A leucine in a loop of elongation factor P hydroxylase, from Gammaproteobacteria, sits in the middle of the site considered here, flanked by a proline and an arginine. The binder is a helical miniprotein of 64 residues. All structures and effects on binding described below are inferred by computation, and none has been observed experimentally.

Target sequence: MNSAIPSSRGLDAEEIASIFNAQFFEKYKTCLKGGAAEPLYEPAHGDAPAQIHFRDDYASSALHEVAHWCIAGPARRQQLDYGYWYNPDGRSGEAQAKFLQAEARPQALEWFFACAAGVTFRLSLDNLDAPNDPEMTRTFAAAVLEEARSFSQGGLPLRAQCFFEALRALSGACPKAESLRLTEADLR

Starting binder sequence: MNKYEKEYLEEAKELLEIVGSTEELEELLKKMESYFNKNGGDFSQEFTKKMIKLMDELKEKIKQ

The predicted pose of the binder on its target:
């Protein structure tokens, strides 16, 4: 008898896109595609499916865009989206507050997906004018941690749960979502 | 109802309208029941009422 123990390894962007497409193309008429210079969401039109475009061939970029897609409701998914979640030029303190509201929950999901895919997770502050502000970074990290704790205790949204389990099944990399324990130390 | 409760209900309603097979309906029901029971009733009364209604609707469709 051959007893093979699957090796745990990080999934690449092509594997991640293949998993997304297997899960969501038929039900949601949506596909995930790399190679873009910058993220873009194109809603379905005619016979063409909706397309989530992630930057280049980065696994982390693919997971990031799927996380936002999993939070987006049906109305949002009928709109072209260039990846802006707050005032595009970020010129006000209100823009910072909108960033936290828009990004903390999706990046908490991205963190779950990264664990499931065996990919390193990093907080993304790229959409702020002052990405090197230590107080803002600490405030954002705390917000992401609170959302992650909420997901661990209460469960993931439906699409996110489906994607998390599919990633996990291929990678072998992490426990079930309710057993996943994410801490501040994991965000360094 | 808070934002997360609204989002979950919206997502569940959408999926209910697009899944067609009994197998898919049963999978959706299992996921919704697991989600609903995991928090031990910490949900708002409005969410609780709407979730039970949707899960009952699923159960009726599965019987057909």

That leucine is the target's Leu158, and in the starting model the binder surrounds it with Tyr8 and Glu11 from helix 1 and Leu28 and Lys31 from helix 2. Helix 1 also runs past the target's Arg105, Pro74, Arg77, Tyr28 and Lys27, while helix 2 follows the stretch from Ser152 to Gly155. Each trial mutates the working design, the best binder so far, and is judged against it.

The first trial is I18V, and computed binding goes down. The binder's Ile18, in helix 1, rests against the target's Lys27 and Tyr28. Valine keeps the branched shape but is one carbon shorter, so it may cover these residues less well. The variant cannot be placed reliably on the target, which leaves its contacts unknown.

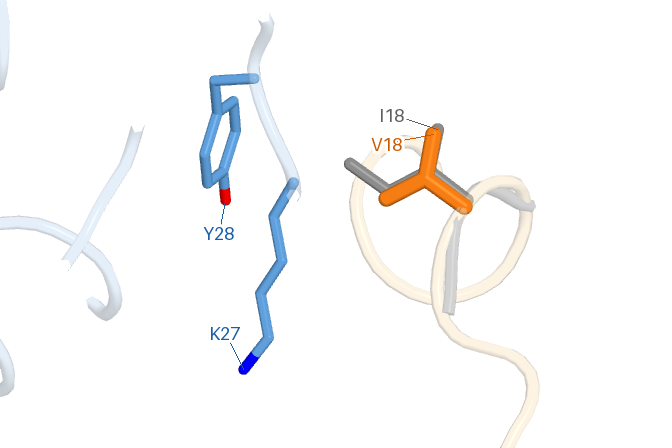
I18V beside the target's Lys27 and Tyr28, with the old side chain in gray, the new one in orange and target residues in blue. The close-ups each come from a single predicted structure, whose polar contacts are dashed; the description keeps to bonds found in a majority of the models.

E14V+E24Y is predicted to be strongly deleterious. The binder's Glu14 forms a salt bridge with the target's Arg77 and lies against Tyr28 and Pro74, while its Glu24, in helix 2, touches the target's Lys27. Both mutations remove a negative charge near a positive one. No dependable model of the complex emerges, and either could be responsible.

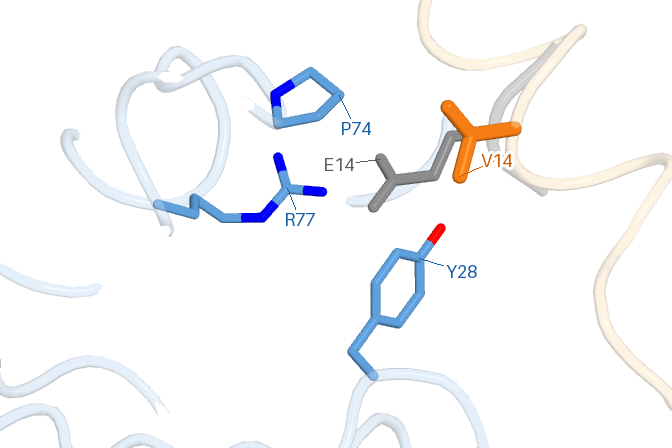
E14V near the target's Tyr28, Pro74 and Arg77, with the variant overlaid on the earlier pose.

With E14Q alone, computed binding falls steeply. Glutamine has nearly the size and shape of glutamate and can still form hydrogen bonds, but it cannot make a salt bridge to the target's Arg77. Although the variant's placement is uncertain, so large an effect from so modest a change suggests that the charge itself matters.

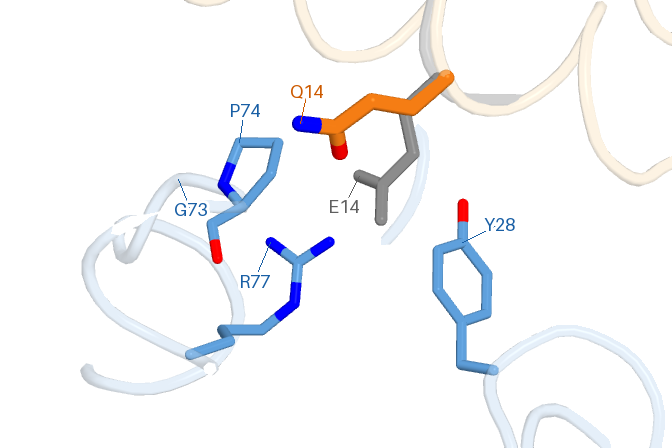
E14Q overlaid on the earlier pose, near the target's Tyr28, Pro74 and Arg77.

K31M+K38R outperforms the starting design in silico by a wide margin. In binder helix 2, Met31 keeps the lysine's contact with the target's Leu158 and also reaches Cys162. A flexible, uncharged chain plausibly suits these nonpolar neighbors better. Arg38 retains the hydrogen bond to the backbone of the target's Ser152 and adds one to that of Gln153, though in this model it touches Glu178 without the lysine's salt bridge. The trial does not separate the two mutations, and both enter the working design.

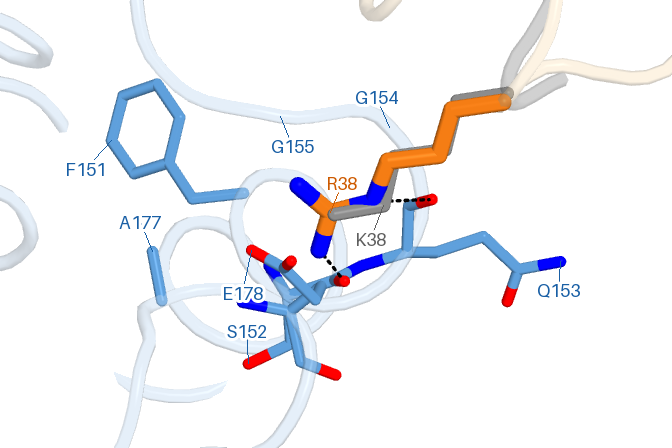
K38R among the target's Ser152, Gln153, Gly154, Gly155 and Glu178.

E10M+A12S is computed to be highly unfavorable. In helix 1, the binder's Glu10 leans on the target's Pro74, and its Ala12 just grazes Leu158. Methionine removes a charge, while serine is more polar than alanine and less inclined to form a helix. Without a trustworthy model of the complex, neither explanation can be preferred.

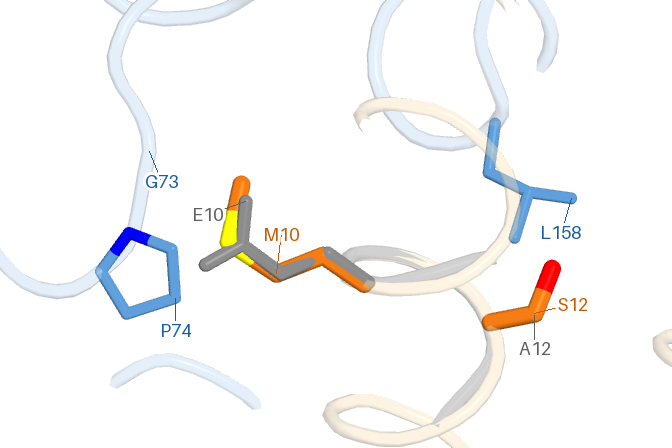
E10M+A12S with the target's Gly73, Pro74 and Leu158.

Next comes E24D, which lowers computed binding. The binder's Glu24 only brushes the target's Lys27 at this stage, whereas Asp24 forms a salt bridge with it. Elsewhere, the binder's Tyr35 loses contact with the target's Gly154. These changes do not clearly explain the result, though aspartate's weaker preference for helices may contribute. A new salt bridge is no guarantee of a better design.

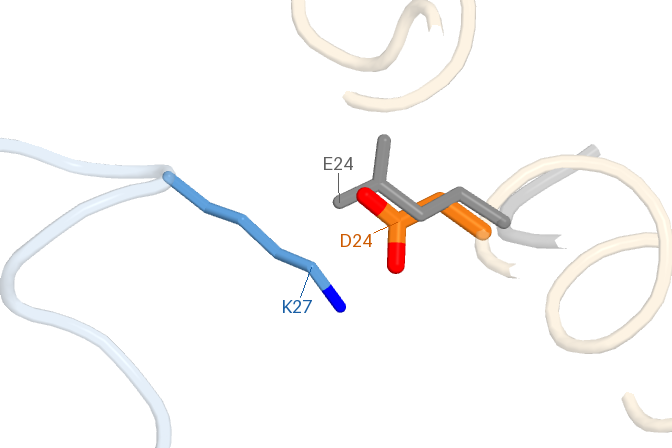
E24D next to the target's Lys27.

E10L+E11D underperforms badly in silico. The binder's Leu10 still meets the target's Pro74, so the evident losses are at position 11. There, glutamate lies along the target's Pro157, Leu158 and Arg159, accepts hydrogen bonds from the backbone of the latter two, and pairs with the arginine's charge. The shorter aspartate keeps the salt bridge and the Leu158 contact but loses the backbone bonds. Insufficient reach is a likely cause, although E10L may share in the effect.

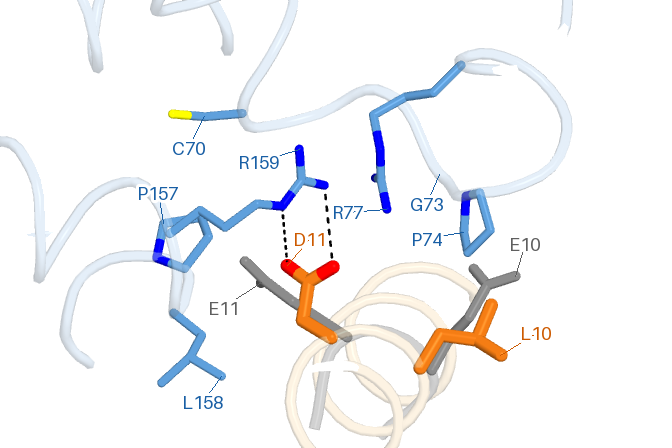
E10L+E11D with the target's Pro74, Pro157, Leu158 and Arg159.

For E11P, the predicted effect is severely deleterious, and the binder has no well-defined position on the target. Proline offers no carboxylate to the target's Arg159 or the adjoining backbone. It also lacks the amide hydrogen needed within a helix, so it may distort binder helix 1 as well.

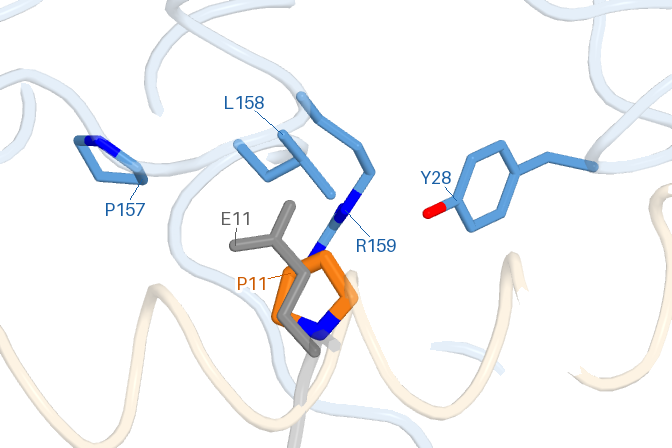
E11P facing the target's Pro157, Leu158 and Arg159.

A12E sends computed binding sharply down. The binder's Ala12 makes only marginal contact with the target's Leu158, but a residue with little contact is not necessarily free to change. Glutamate may crowd this spot or bring a charge into nonpolar surroundings. The modelled complex is too uncertain to show which.

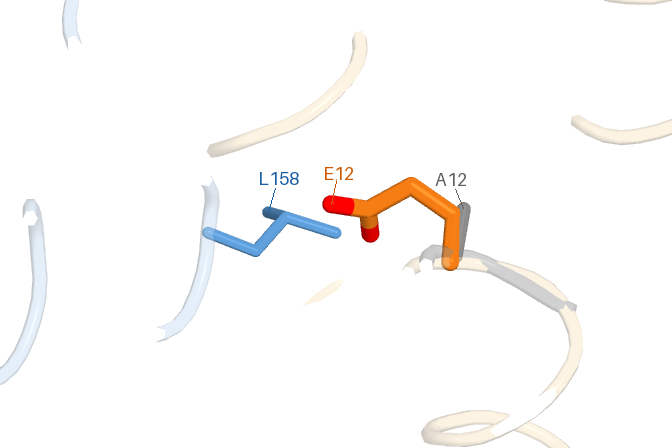
A12E near the target's Leu158, with the variant overlaid on the earlier pose.

I18Y+R38Y is computed to be very unfavorable. One tyrosine replaces the compact binder side chain against the target's Lys27 and Tyr28, and the other replaces the arginine that bonds to the backbone of the target's Ser152 and Gln153. A bulky ring could fit poorly in either place, but no reliable arrangement is found and the effects cannot be separated.

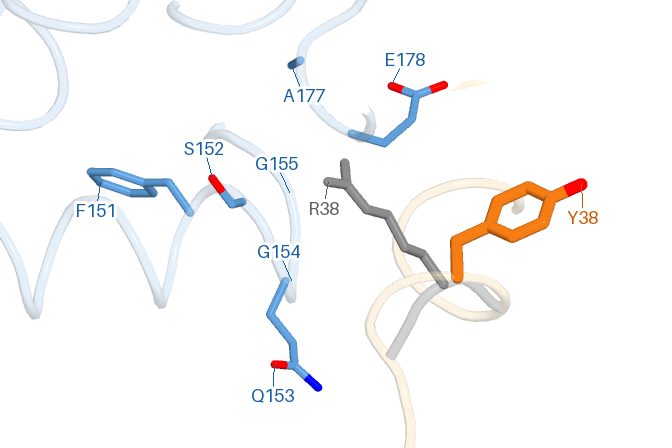
R38Y overlaid on the earlier pose, beside the target's Ser152 to Gly155 and Glu178.

L15M is predicted to be beneficial. The binder's Leu15, in helix 1, contacts only the target's Tyr28, whereas the longer, unbranched methionine also reaches Leu158 and Arg159. The binder's Met31 now touches the target's Gln161 too. Some contacts lapse: binder Glu7 loses its salt bridge to target Arg105, binder Glu14 leaves target Pro74, and binder Arg38 leaves target Gly154. Fuller packing at the center apparently outweighs these losses, and Met15 joins the working design.

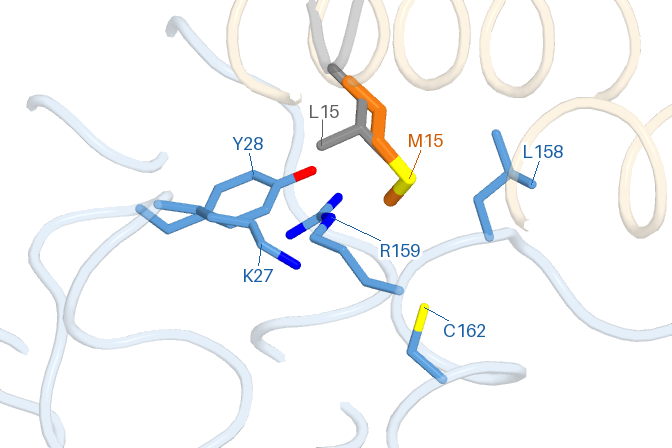
L15M among the target's Tyr28, Leu158 and Arg159.

Under M15L+Y35N, computed binding drops a long way. The restored leucine again reaches only the target's Tyr28, and the binder's Glu7 regains its salt bridge to the target's Arg105. In helix 2, the binder's Tyr35 lies over the target's Gly154 and Gly155, but asparagine only skims that loop, and the binder's Asn39 loses its hydrogen bond to the Gly154 backbone. Undoing L15M presumably explains part of the drop. The rest may reflect the loss of a flat ring well suited to covering glycines.

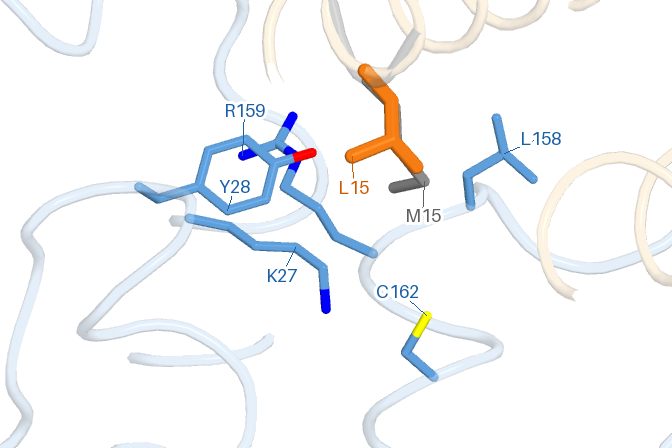
M15L with the target's Tyr28, Leu158 and Arg159.

E11Y is predicted to be highly deleterious and yields no credible bound arrangement. Tyrosine is bulky and neutral, a poor substitute for a carboxylate that engages both the backbone and the charge of the target's Arg159. Together with the aspartate and proline variants, this suggests that binder position 11 needs both the length and the charge of glutamate.

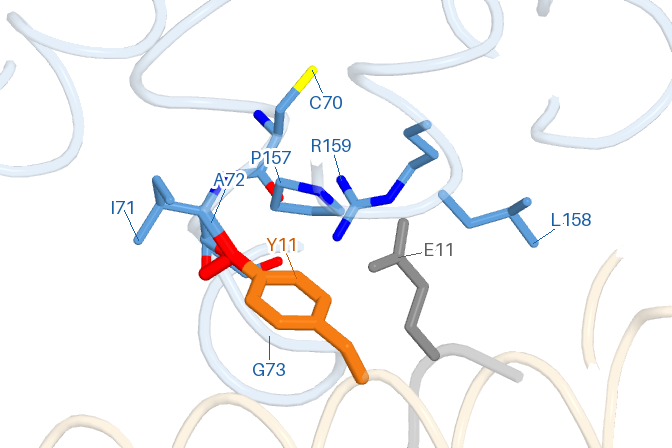
E11Y near the target's Pro157, Leu158 and Arg159.

I18Q underperforms the working design in silico. The binder's Gln18 stays against the target's Lys27 but loses the contact that isoleucine makes with Tyr28. As with valine, the likely shortcoming is poorer nonpolar coverage of that ring, here because the side chain ends in a polar amide.

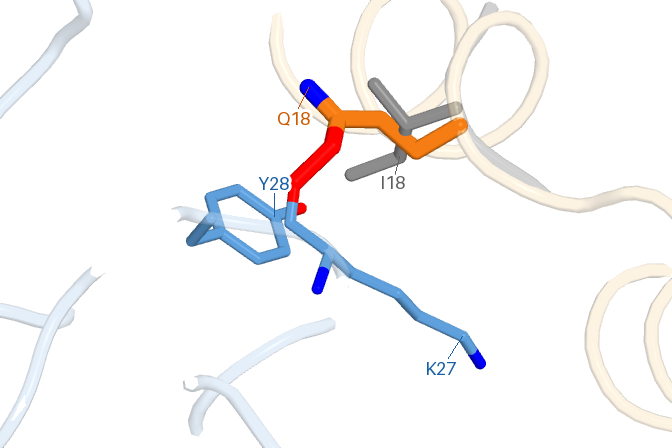
I18Q alongside the target's Lys27 and Tyr28.

K13R+K49I is predicted to be neutral. Binder positions 13, in helix 1, and 49, in helix 3, make no persistent contact with the target before or after mutation, which fits the lack of effect. The working design keeps both lysines.

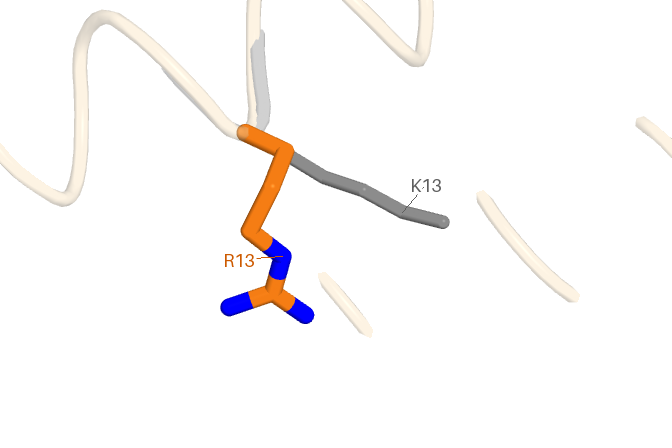
K13R, with no target residue near enough to be drawn.

With N39T, computed binding decreases. The binder's Asn39, in helix 2, forms a hydrogen bond to the backbone of the target's Gly154, while threonine makes only a glancing contact with Gln153. The binder's neighboring Arg38 shifts too, gaining the target's Gly154 but losing Glu178 and its hydrogen bond to Ser152. The asparagine amide probably helps hold this part of the helix against the loop.

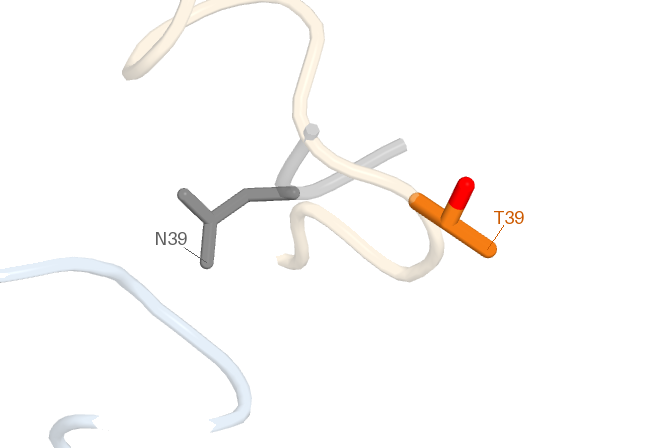
N39T, with the old binder overlaid on the new pose and no target residue near enough to be drawn.

R38N leaves computed binding essentially unchanged. In the working design, the binder's Arg38 bonds to the backbone of the target's Ser152 and now forms a salt bridge with Glu178. Asparagine gives up both and simply touches the target's Gly154. These polar contacts therefore seem to add little, perhaps because water competes for them. This hints, without proving, that Met31 supplied most of the gain from K31M+K38R. Arg38 stays in the working design.

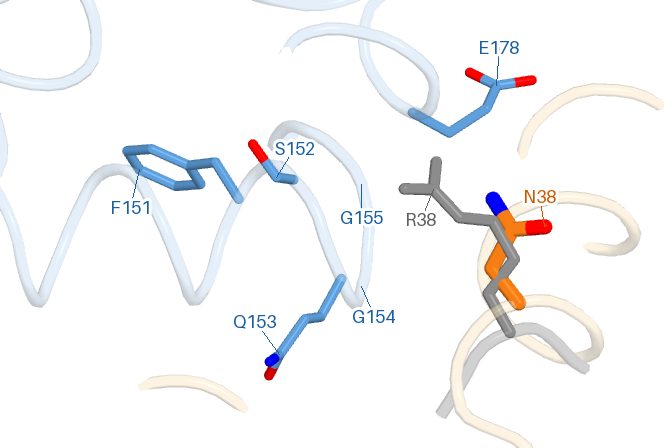
R38N beside the target's Ser152, Gly154 and Glu178.

Y4W+Y8L is computed to be strongly unfavorable. In binder helix 1, Trp4 still lies against the target's Arg105 but lacks the tyrosine's hydrogen bond to Glu147. Leu8 keeps contact with the target's Leu158 but loses Pro157. In helix 2, the binder's Tyr35 gains contacts with the target's Leu156 backbone and Leu158, while the binder's Leu28 loses Leu158. Either mutation could account for the decline.

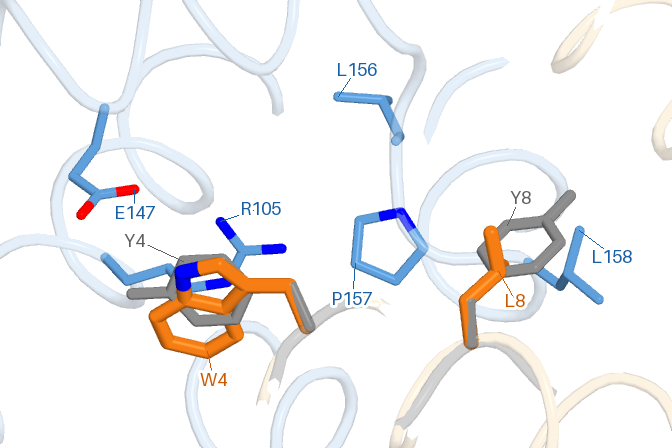
Y4W+Y8L with the target's Arg105, Glu147, Pro157 and Leu158.

The best design overall carries L15M+K31M+K38R. It far outperforms the starting binder in silico, and its interface is predicted with confidence.

Final binder sequence: MNKYEKEYLEEAKEMLEIVGSTEELEELLKMMESYFNRNGGDFSQEFTKKMIKLMDELKEKIKQ

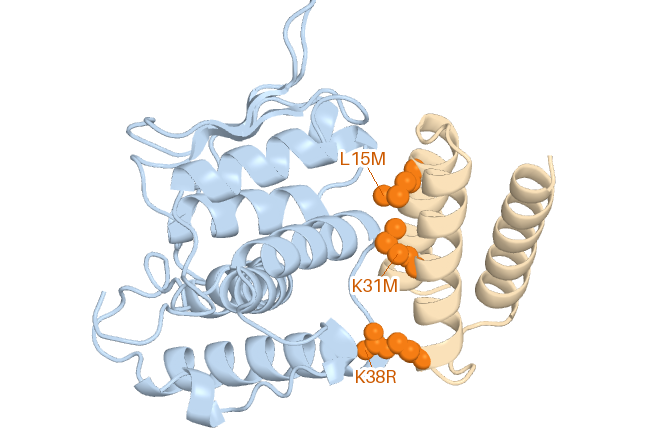
The final complex, with the target in pale blue, the binder in pale orange and side chains that differ from the start as orange spheres.

The predictions favor a binder that encloses the target's Leu158 in nonpolar side chains. Tyr8 and Leu28 contribute, along with a flexible methionine at position 15 that bridges to the target's Tyr28 and another at 31 that extends toward Cys162. Beside this patch they favor glutamate at binder position 11, for the target's Arg159 and adjoining backbone, and at 14, for Arg77.

Toward the edges, the preferred binder residues are Ile18 against the target's Tyr28, Asn39 at the Gly154 backbone, glutamate over aspartate at 24, and a small alanine at 12. Tyr4, Tyr8, Glu10 and Tyr35 also appear worth keeping, though each was changed only alongside another residue. Binder position 38 accepts arginine or asparagine, and the noncontacting positions 13 and 49 tolerate the pair of changes tried. The models argue against neutralizing or shortening the central glutamates, placing a charge at 12, or making position 18 smaller or more polar.